Biochemist: The target is Doc toxin, the death on curing protein from Pseudomonadota: MKNYGVRLTIEVEHDLIDLFEYIARKDSVENANYVLDKLNTLILSLEQQPERGRYLPELHKHGIKAYREVFFKPYRIIYEIIVNHVVILGCFDGRRDMKSLLERRMLR

The starting binder is a nanobody: QWQLVESGGGLVQAGGSLRLSCTASGFTRPITVMGWYRQTAGNEREWVAFIFHPGRIIYADSVEGRFTISRDNAKNTVYLQMNSLKPEDTAVYYCAAKERTRYLMVFMQYWGQGTPVTVSS

Backbone model:
């Protein structure tokens, strides 16, 4: 089975810290850690079979088949596959407006 | 052997200030998160402030605006400047840390012994 290198940008690390802070303030540090542990495990799982993620519906309906997602409801992990690497592009609460965020991130 | 050594606790009057410090030594990997928890008698530990490498800081609502966390990388030391102290800040304050791993979660792995802080009215 092919293994991919999973890479995170500094922007994604900030997304994860933002998410931690939000959950810790709104709920608890214990739940924040639980959510981030699940997201981290999901991100690392993309080392194998990253094609299992669906194309982003927001872009796929416009013919763009480049960016994929997997999720731990309601959180979405947005990524692309480049040769032997999975590049994580964002990690967001899926209840937020994703359109402007994806536009700012995709051109990099 | 790793160590987290806290200092700076004590007795202070309400409205006063204290500066806690925590020095880390003996870790074999870079520290990615350091911070402070506190515990009052009969209650669970609650978080106070965290500082993430390279510099992101977050505070609990109850201390934001009064407490400042900072780091001196040359000394492997984290500080908590506590201003405008209130009796409800009375607690044992624990330093906590996490080494860099493949996991990005903020799960504190290491704990200091605690330094007591008493704020009198």
């Amino acid at each position: 089975m092919k293994n991919y290198g999973v890479r995170l940008t500094i922007e994604v690390e900030h997304d994860l810290i933002d998410l931690f802070e939000y959950i810790a303030r709104k709920d608890s540090v214990e739940n924040a850690n639980y959510v981030l542990d699940k997201l981290n495990t999901l991100i690392l799982s993309l080392e194998q079979q990253p094609e299992r993620g669906r194309y982003l519906p927001e872009l796929h309906k416009h013919g763009i088949k480049a960016y994929r997602e997997v999720f731990f409801k309601p959180y979405r992990i947005i990524y692309e596959i480049i040769v032997n690497h999975v590049v994580i592009l964002g990690c967001f609460d899926g209840r937020r407006d994703m359109k402007s965020l994806l536009e700012r991130r995709m051109l990099r | 052997q790793w160590q987290l050594v806290e200092s700076g606790g004590g007795l202070v009057q309400a409205g006063g200030s204290l500066r806690l410090s925590c020095t880390a030594s003996g870790f074999t990997r870079p520290i990615t998160v350091m911070g402070w928890y506190r515990q009052t008698a009969g209650n669970e530990r609650e978080w106070v402030a965290f500082i993430f490498h390279p510099g992101r800081i977050i505070y609990a609502d109850s201390v934001e605006g009064r407490f400042t966390i900072s780091r001196d990388n040359a000394k492997n030391t984290v500080y908590l400047q506590m201003n405008s102290l209130k009796p409800e800040d009375t607690a044992v304050y624990y330093c906590a840390a996490k080494e860099r791993t493949r996991y990005l979660m903020v799960f504190m792995q290491y704990w200091g012994q605690g330094t007591p802080v008493t704020v009198s009215s």

Where do they meet?

Structural biologist: On a mostly helical face of the toxin. Numbering sequentially along each chain, the binder's CDR2 sets F50, F52 and I58 against a patch formed by target I17, F20 and E21, while its R56 makes salt bridges to target D18 and E21. In CDR3, Y103 and L104 cover target L8, L16, N40 and L44, and R102 pairs with target E47. The framework rests W47 on target A24 and V29, and pairs D61 and E64 with target R25. All structures and binding effects here come from computation, not measurement.

Biochemist: Call the best design so far the parent. How does F52T+R56N rank against it?

Structural biologist: Below the parent in predicted binding. Both original side chains lie against target I17, and the arginine also pairs with target D18 and E21. The variant has no reliable modelled position, but shorter, neutral replacements probably sacrifice both nonpolar cover and charge pairing. Neither swap can be blamed alone.

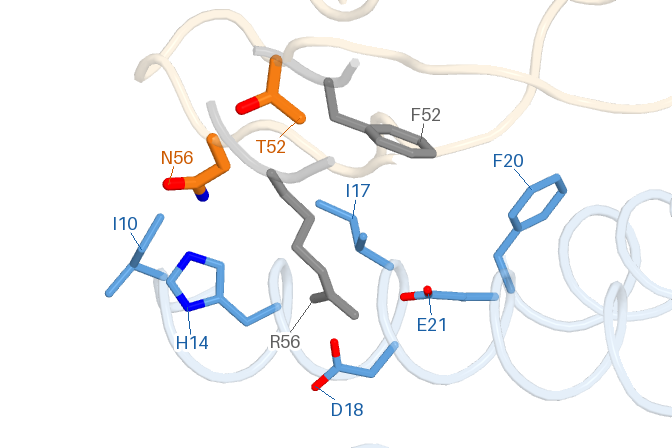
F52T+R56N, with old side chains gray, new ones orange, and target I10, H14, I17, D18, F20 and E21 blue. Here and below, any dashes link polar atoms that lie close in one sampled model; the description keeps to bonds found in a majority of the models.

Biochemist: Is the nanobody a worse binder after R56F+F107Y?

Structural biologist: Yes, it is predicted to bind worse. Phenylalanine cannot replace the arginine's salt bridges to target D18 and E21, whereas binder F107, in CDR3, only grazes target N33 to begin with. That casts suspicion on R56F, though the swaps come together and the new contacts are uncertain.

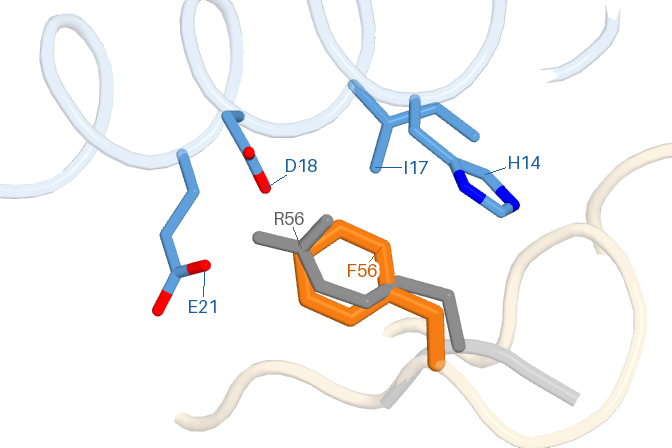
R56F beside target H14, I17, D18 and E21.

Biochemist: What is your verdict on I58Y?

Structural biologist: Unfavourable; predicted binding goes down. Binder I58 fits against target F20 and E21. A tyrosine ring may be the wrong shape for that space, although there is no dependable structure to show it.

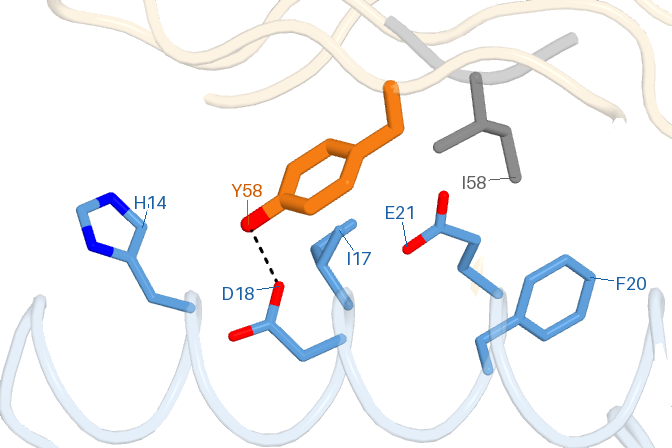
I58Y among target H14, I17, D18, F20 and E21.

Biochemist: What is the net effect of F52R?

Structural biologist: A net loss in computed binding. The binder's phenylalanine covers target I17, and where the arginine would settle is unclear. A charged group is probably a poor partner for that hydrocarbon side chain.

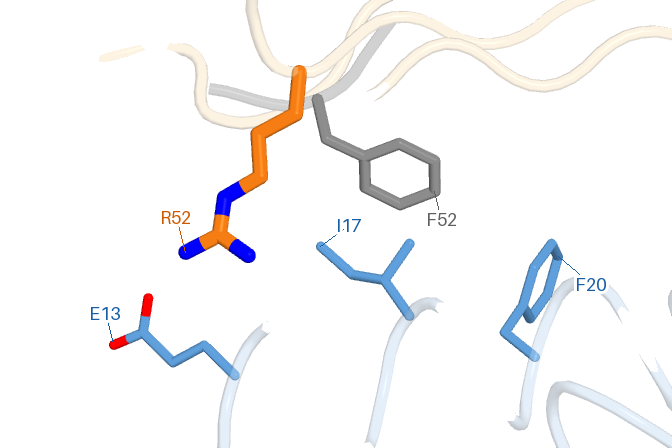
F52R laid onto the parent's pose, with target E13, I17 and F20.

Biochemist: Does I58H make the association less stable?

Structural biologist: Yes, it is expected to be less stable. A flat, polar ring replaces the branched hydrocarbon lying against target F20 and E21. It plausibly fits less snugly, but the variant cannot be placed with confidence.

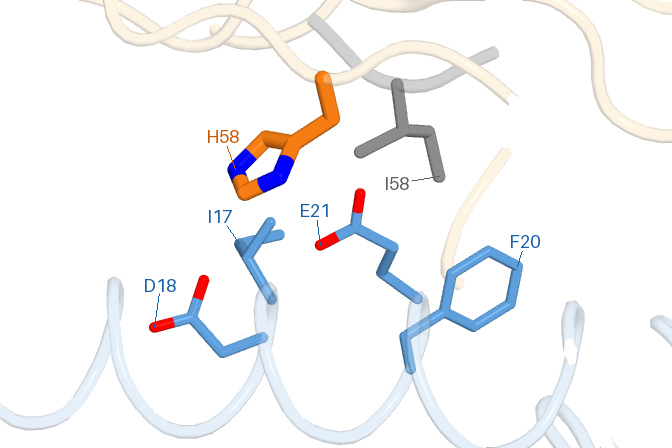
I58H near target I17, D18, F20 and E21.

Biochemist: Where does M105N rank?

Structural biologist: Above the parent in predicted binding, so it is carried forward. In CDR3, methionine only brushes target L36, while asparagine lightly touches target N33, L36, D37 and N40. Its neighbours gain more: binder Y103 and F107 both settle against target D37, and Y103 hydrogen-bonds to target T41. A smaller, polar residue may let the loop sit closer to this largely polar stretch.

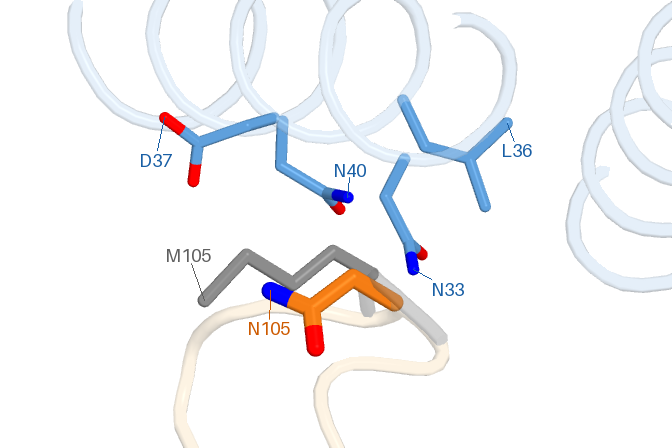
M105N with target N33, L36, D37 and N40.

Biochemist: Does R56L+V106L bind worse than this new parent?

Structural biologist: Yes, far worse, by prediction. Leucine at binder position 56 cannot pair with target D18 and E21. Binder V106 touches target F20 and makes a backbone hydrogen bond to target N33, which a larger side chain might disturb. With no trustworthy pose, either swap or both could be responsible.

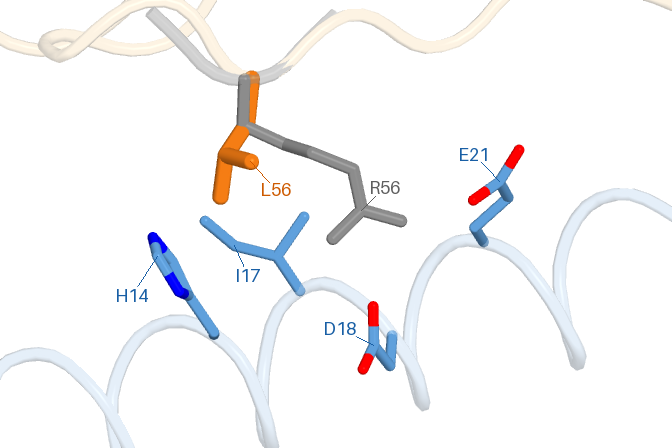
R56L laid onto the parent's pose, with target H14, I17, D18 and E21.

Biochemist: How do you judge F50L+R56Q?

Structural biologist: Strongly unfavourable; computed binding falls a long way. Binder F50 meets target F20, an aromatic pairing that leucine cannot reproduce. Glutamine can hydrogen-bond, but lacks the arginine's charge for target D18 and E21. Both losses may matter, though the new arrangement is unresolved.

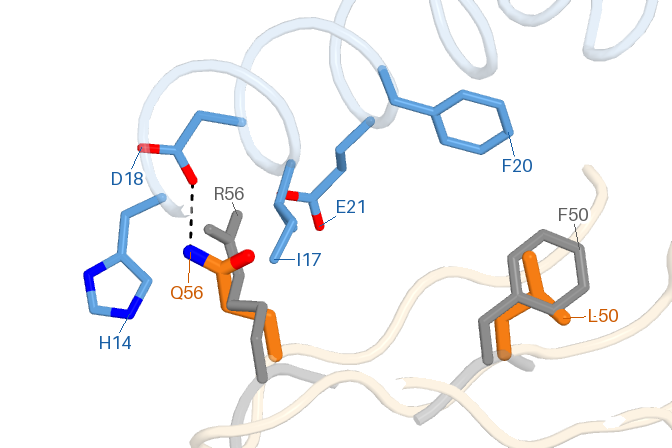
F50L+R56Q beside target H14, I17, D18, F20 and E21.

Biochemist: What does Y59F do to binding overall?

Structural biologist: No net effect is predicted, so the parent stays. This CDR2 residue hydrogen-bonds to target R25 through its backbone both before and after, which probably makes the hydroxyl dispensable. Binder Y103 loses its contact with target D37 at no evident cost.

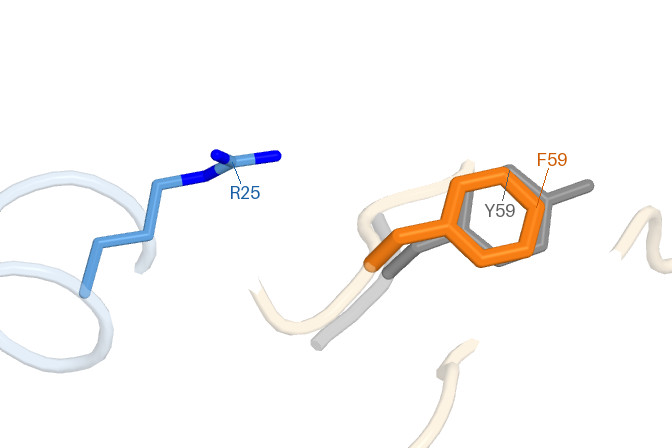
Y59F next to target R25.

Biochemist: Is the complex less stable with I58N?

Structural biologist: Yes, it is predicted to be much less stable. Asparagine is close to isoleucine in size, so bulk is unlikely to be the whole story here. Its flat, polar amide probably makes a poor surface for target F20, though its actual contacts are uncertain.

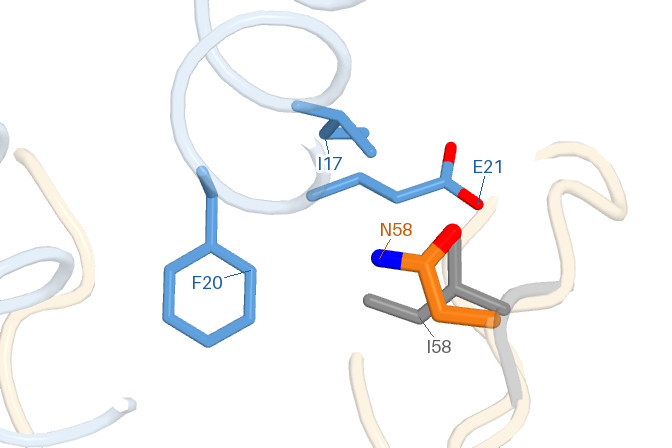
I58N laid onto the parent's pose, with target I17, F20 and E21.

Biochemist: How does F52Y+Y59E compare with the parent?

Structural biologist: Far below it in predicted binding. One swap adds a hydroxyl to the ring covering target I17. The other puts an acid where the binder's backbone bonds to target R25. Burying the hydroxyl could be costly, as could more negative charge near binder D61 and E64, but no reliable structure separates these possibilities.

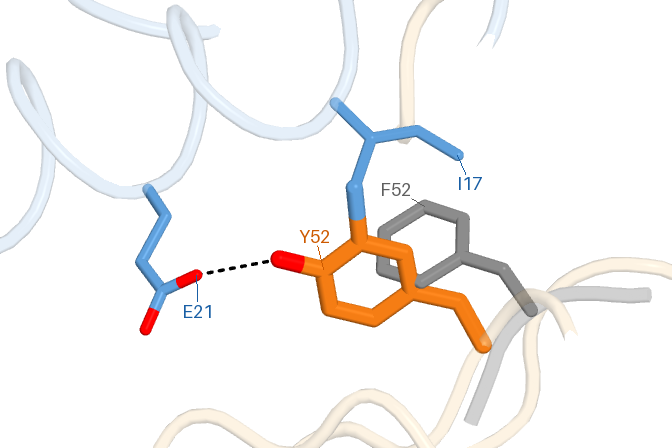
F52Y with target I17 and E21.

Biochemist: Is it a worse binder with P54I?

Structural biologist: No, it is predicted to bind better, and becomes the parent. The CDR2 proline hardly reaches target I10, whereas isoleucine lies against target E13, H14 and I17. Binder H53 also gains a hydrogen bond to target E13, binder R56 meets target H14, and binder W47 meets target R25. The gain may reflect both broader coverage of the helix and release from proline's backbone constraint.

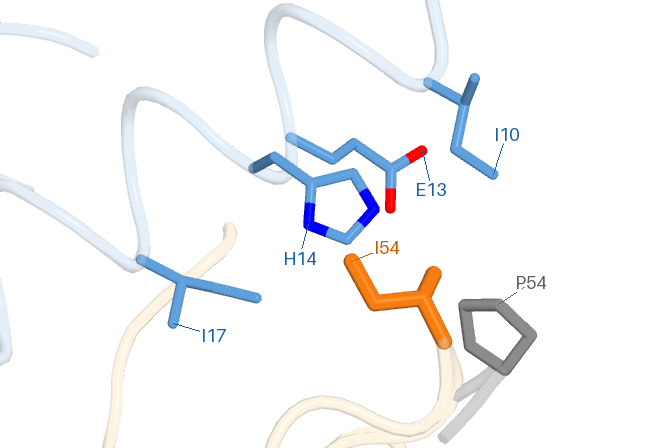
P54I among target I10, E13, H14 and I17.

Biochemist: What verdict does T32Y get?

Structural biologist: Favourable; modelled binding goes up, and the swap is kept. Threonine in CDR1 has no lasting contact, while tyrosine just reaches target E13 and I17. Binder Y103 gains packing against target T41, but binder W47 and L104 lose theirs with target R25 and I17, respectively. The ring may fill space at the rim, though these mixed changes do not clearly explain the gain.

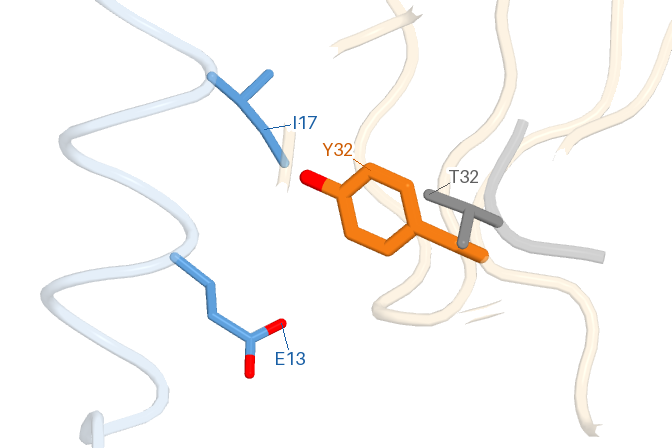
T32Y near target E13 and I17.

Biochemist: What is the net result of R56Y?

Structural biologist: A net loss in predicted binding. Tyrosine still lies against target H14 and I17, and adds target D18, but the salt bridges to D18 and E21 become hydrogen bonds. Binder D61 also loses packing against target R25. Since the local packing survives, this single swap suggests that the positive charge itself matters.

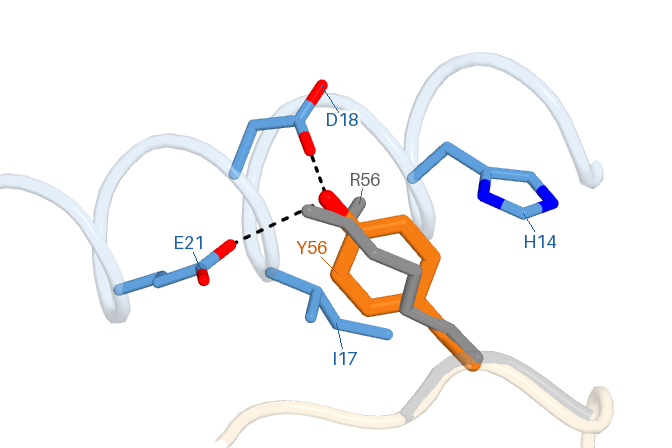
R56Y beside target H14, I17, D18 and E21.

Biochemist: Does I54M+F107R destabilize the association?

Structural biologist: No, it is computed to be more stable, and both swaps go forward. Methionine keeps the contacts with target E13, H14 and I17 and extends to target I10. Arginine preserves the phenylalanine's contact with target N33 and adds a salt bridge to target D37. Longer reach and charge pairing could each help, but neither is tested alone.

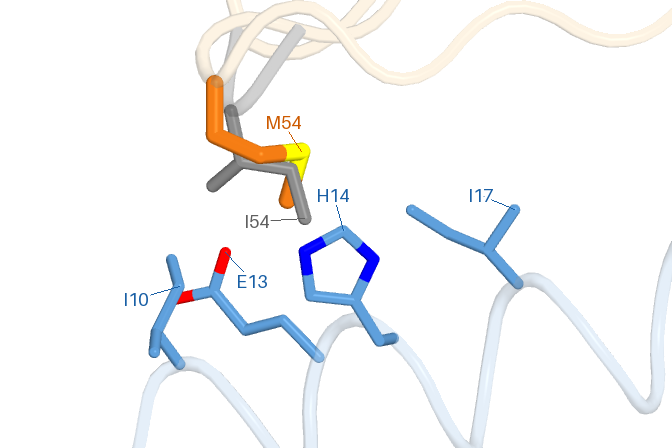
I54M among target I10, E13, H14 and I17.

Biochemist: Where would you place I58T?

Structural biologist: Level with the parent in predicted binding, so isoleucine stays. Threonine holds on to target E21 but lets go of target F20. Binder W47 regains target R25, while binder R56 loses packing against target H14. Threonine branches at its first side-chain carbon, like isoleucine, which may explain why it is tolerated where tyrosine, histidine and asparagine are not. This parent may also simply be more forgiving.

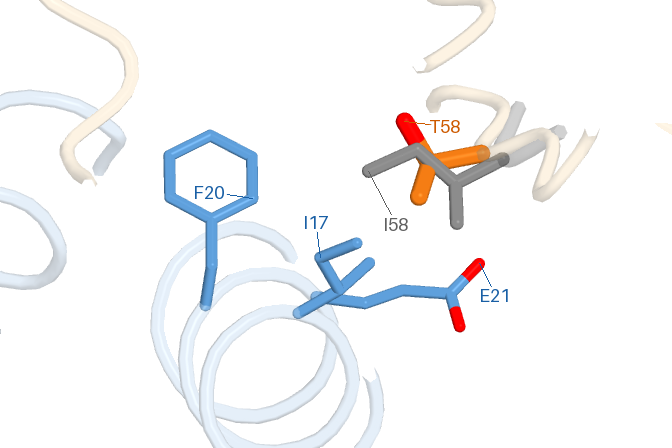
I58T with target I17, F20 and E21.

Biochemist: Does F52W+Y59W bind worse than the parent?

Structural biologist: No, it is expected to bind about the same, and is not carried forward. Binder W52 keeps target I17 and adds target F20, while binder W59 retains the backbone bond to target R25. Packing against R25 shifts from binder D61 to W47. The larger rings appear to fit without any joint advantage.

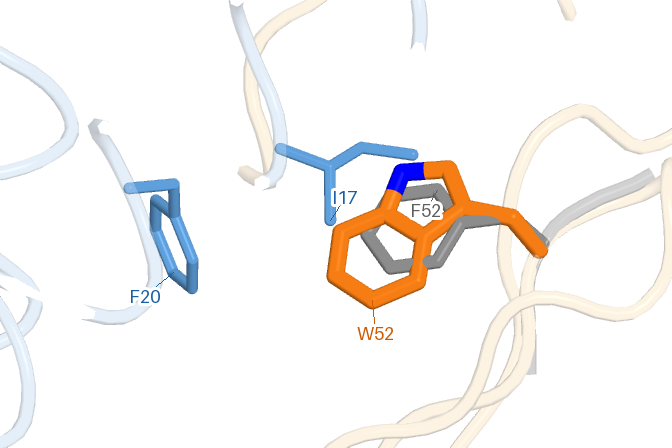
F52W beside target I17 and F20.

Biochemist: Which design comes out best overall?

Structural biologist: The one carrying T32Y+P54M+M105N+F107R relative to the start. It is predicted to bind far better, with a confidently modelled interface: QWQLVESGGGLVQAGGSLRLSCTASGFTRPIYVMGWYRQTAGNEREWVAFIFHMGRIIYADSVEGRFTISRDNAKNTVYLQMNSLKPEDTAVYYCAAKERTRYLNVRMQYWGQGTPVTVSS

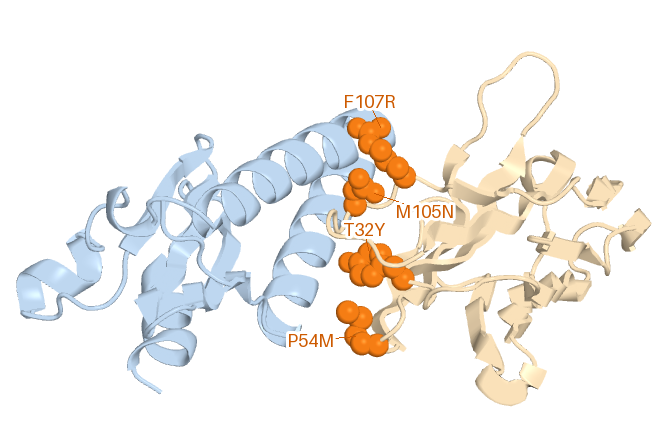
The whole final complex, with the target pale blue, the binder pale orange and side chains that differ from the start as orange spheres.

Biochemist: So what does this target want from a binder?

Structural biologist: The predictions favour nonpolar cover over target I17 and F20, with complementary charges around it. In CDR2, that means aromatic F50 and F52, a compact branched residue at 58, and methionine or isoleucine at 54 in place of proline. Arginine is preferred at binder position 56, facing target D18 and E21, and tyrosine at 32 in CDR1.

In CDR3, they favour small, polar N105 among the packing residues Y103, L104 and V106. Binder R107 pairs with target D37, though its benefit is seen only alongside M54. The final model also pairs binder R100 with target E13, binder R102 with target E47, and binder D61 and E64 with target R25, but no swap tests those bridges.

Binder position 59 bonds through its backbone and appears to accept other aromatics. The changes to avoid, by these predictions, are removing the binder's charge at 56, putting arginine at 52, placing tyrosine, histidine or asparagine at 58, and combining tyrosine at 52 with glutamate at 59.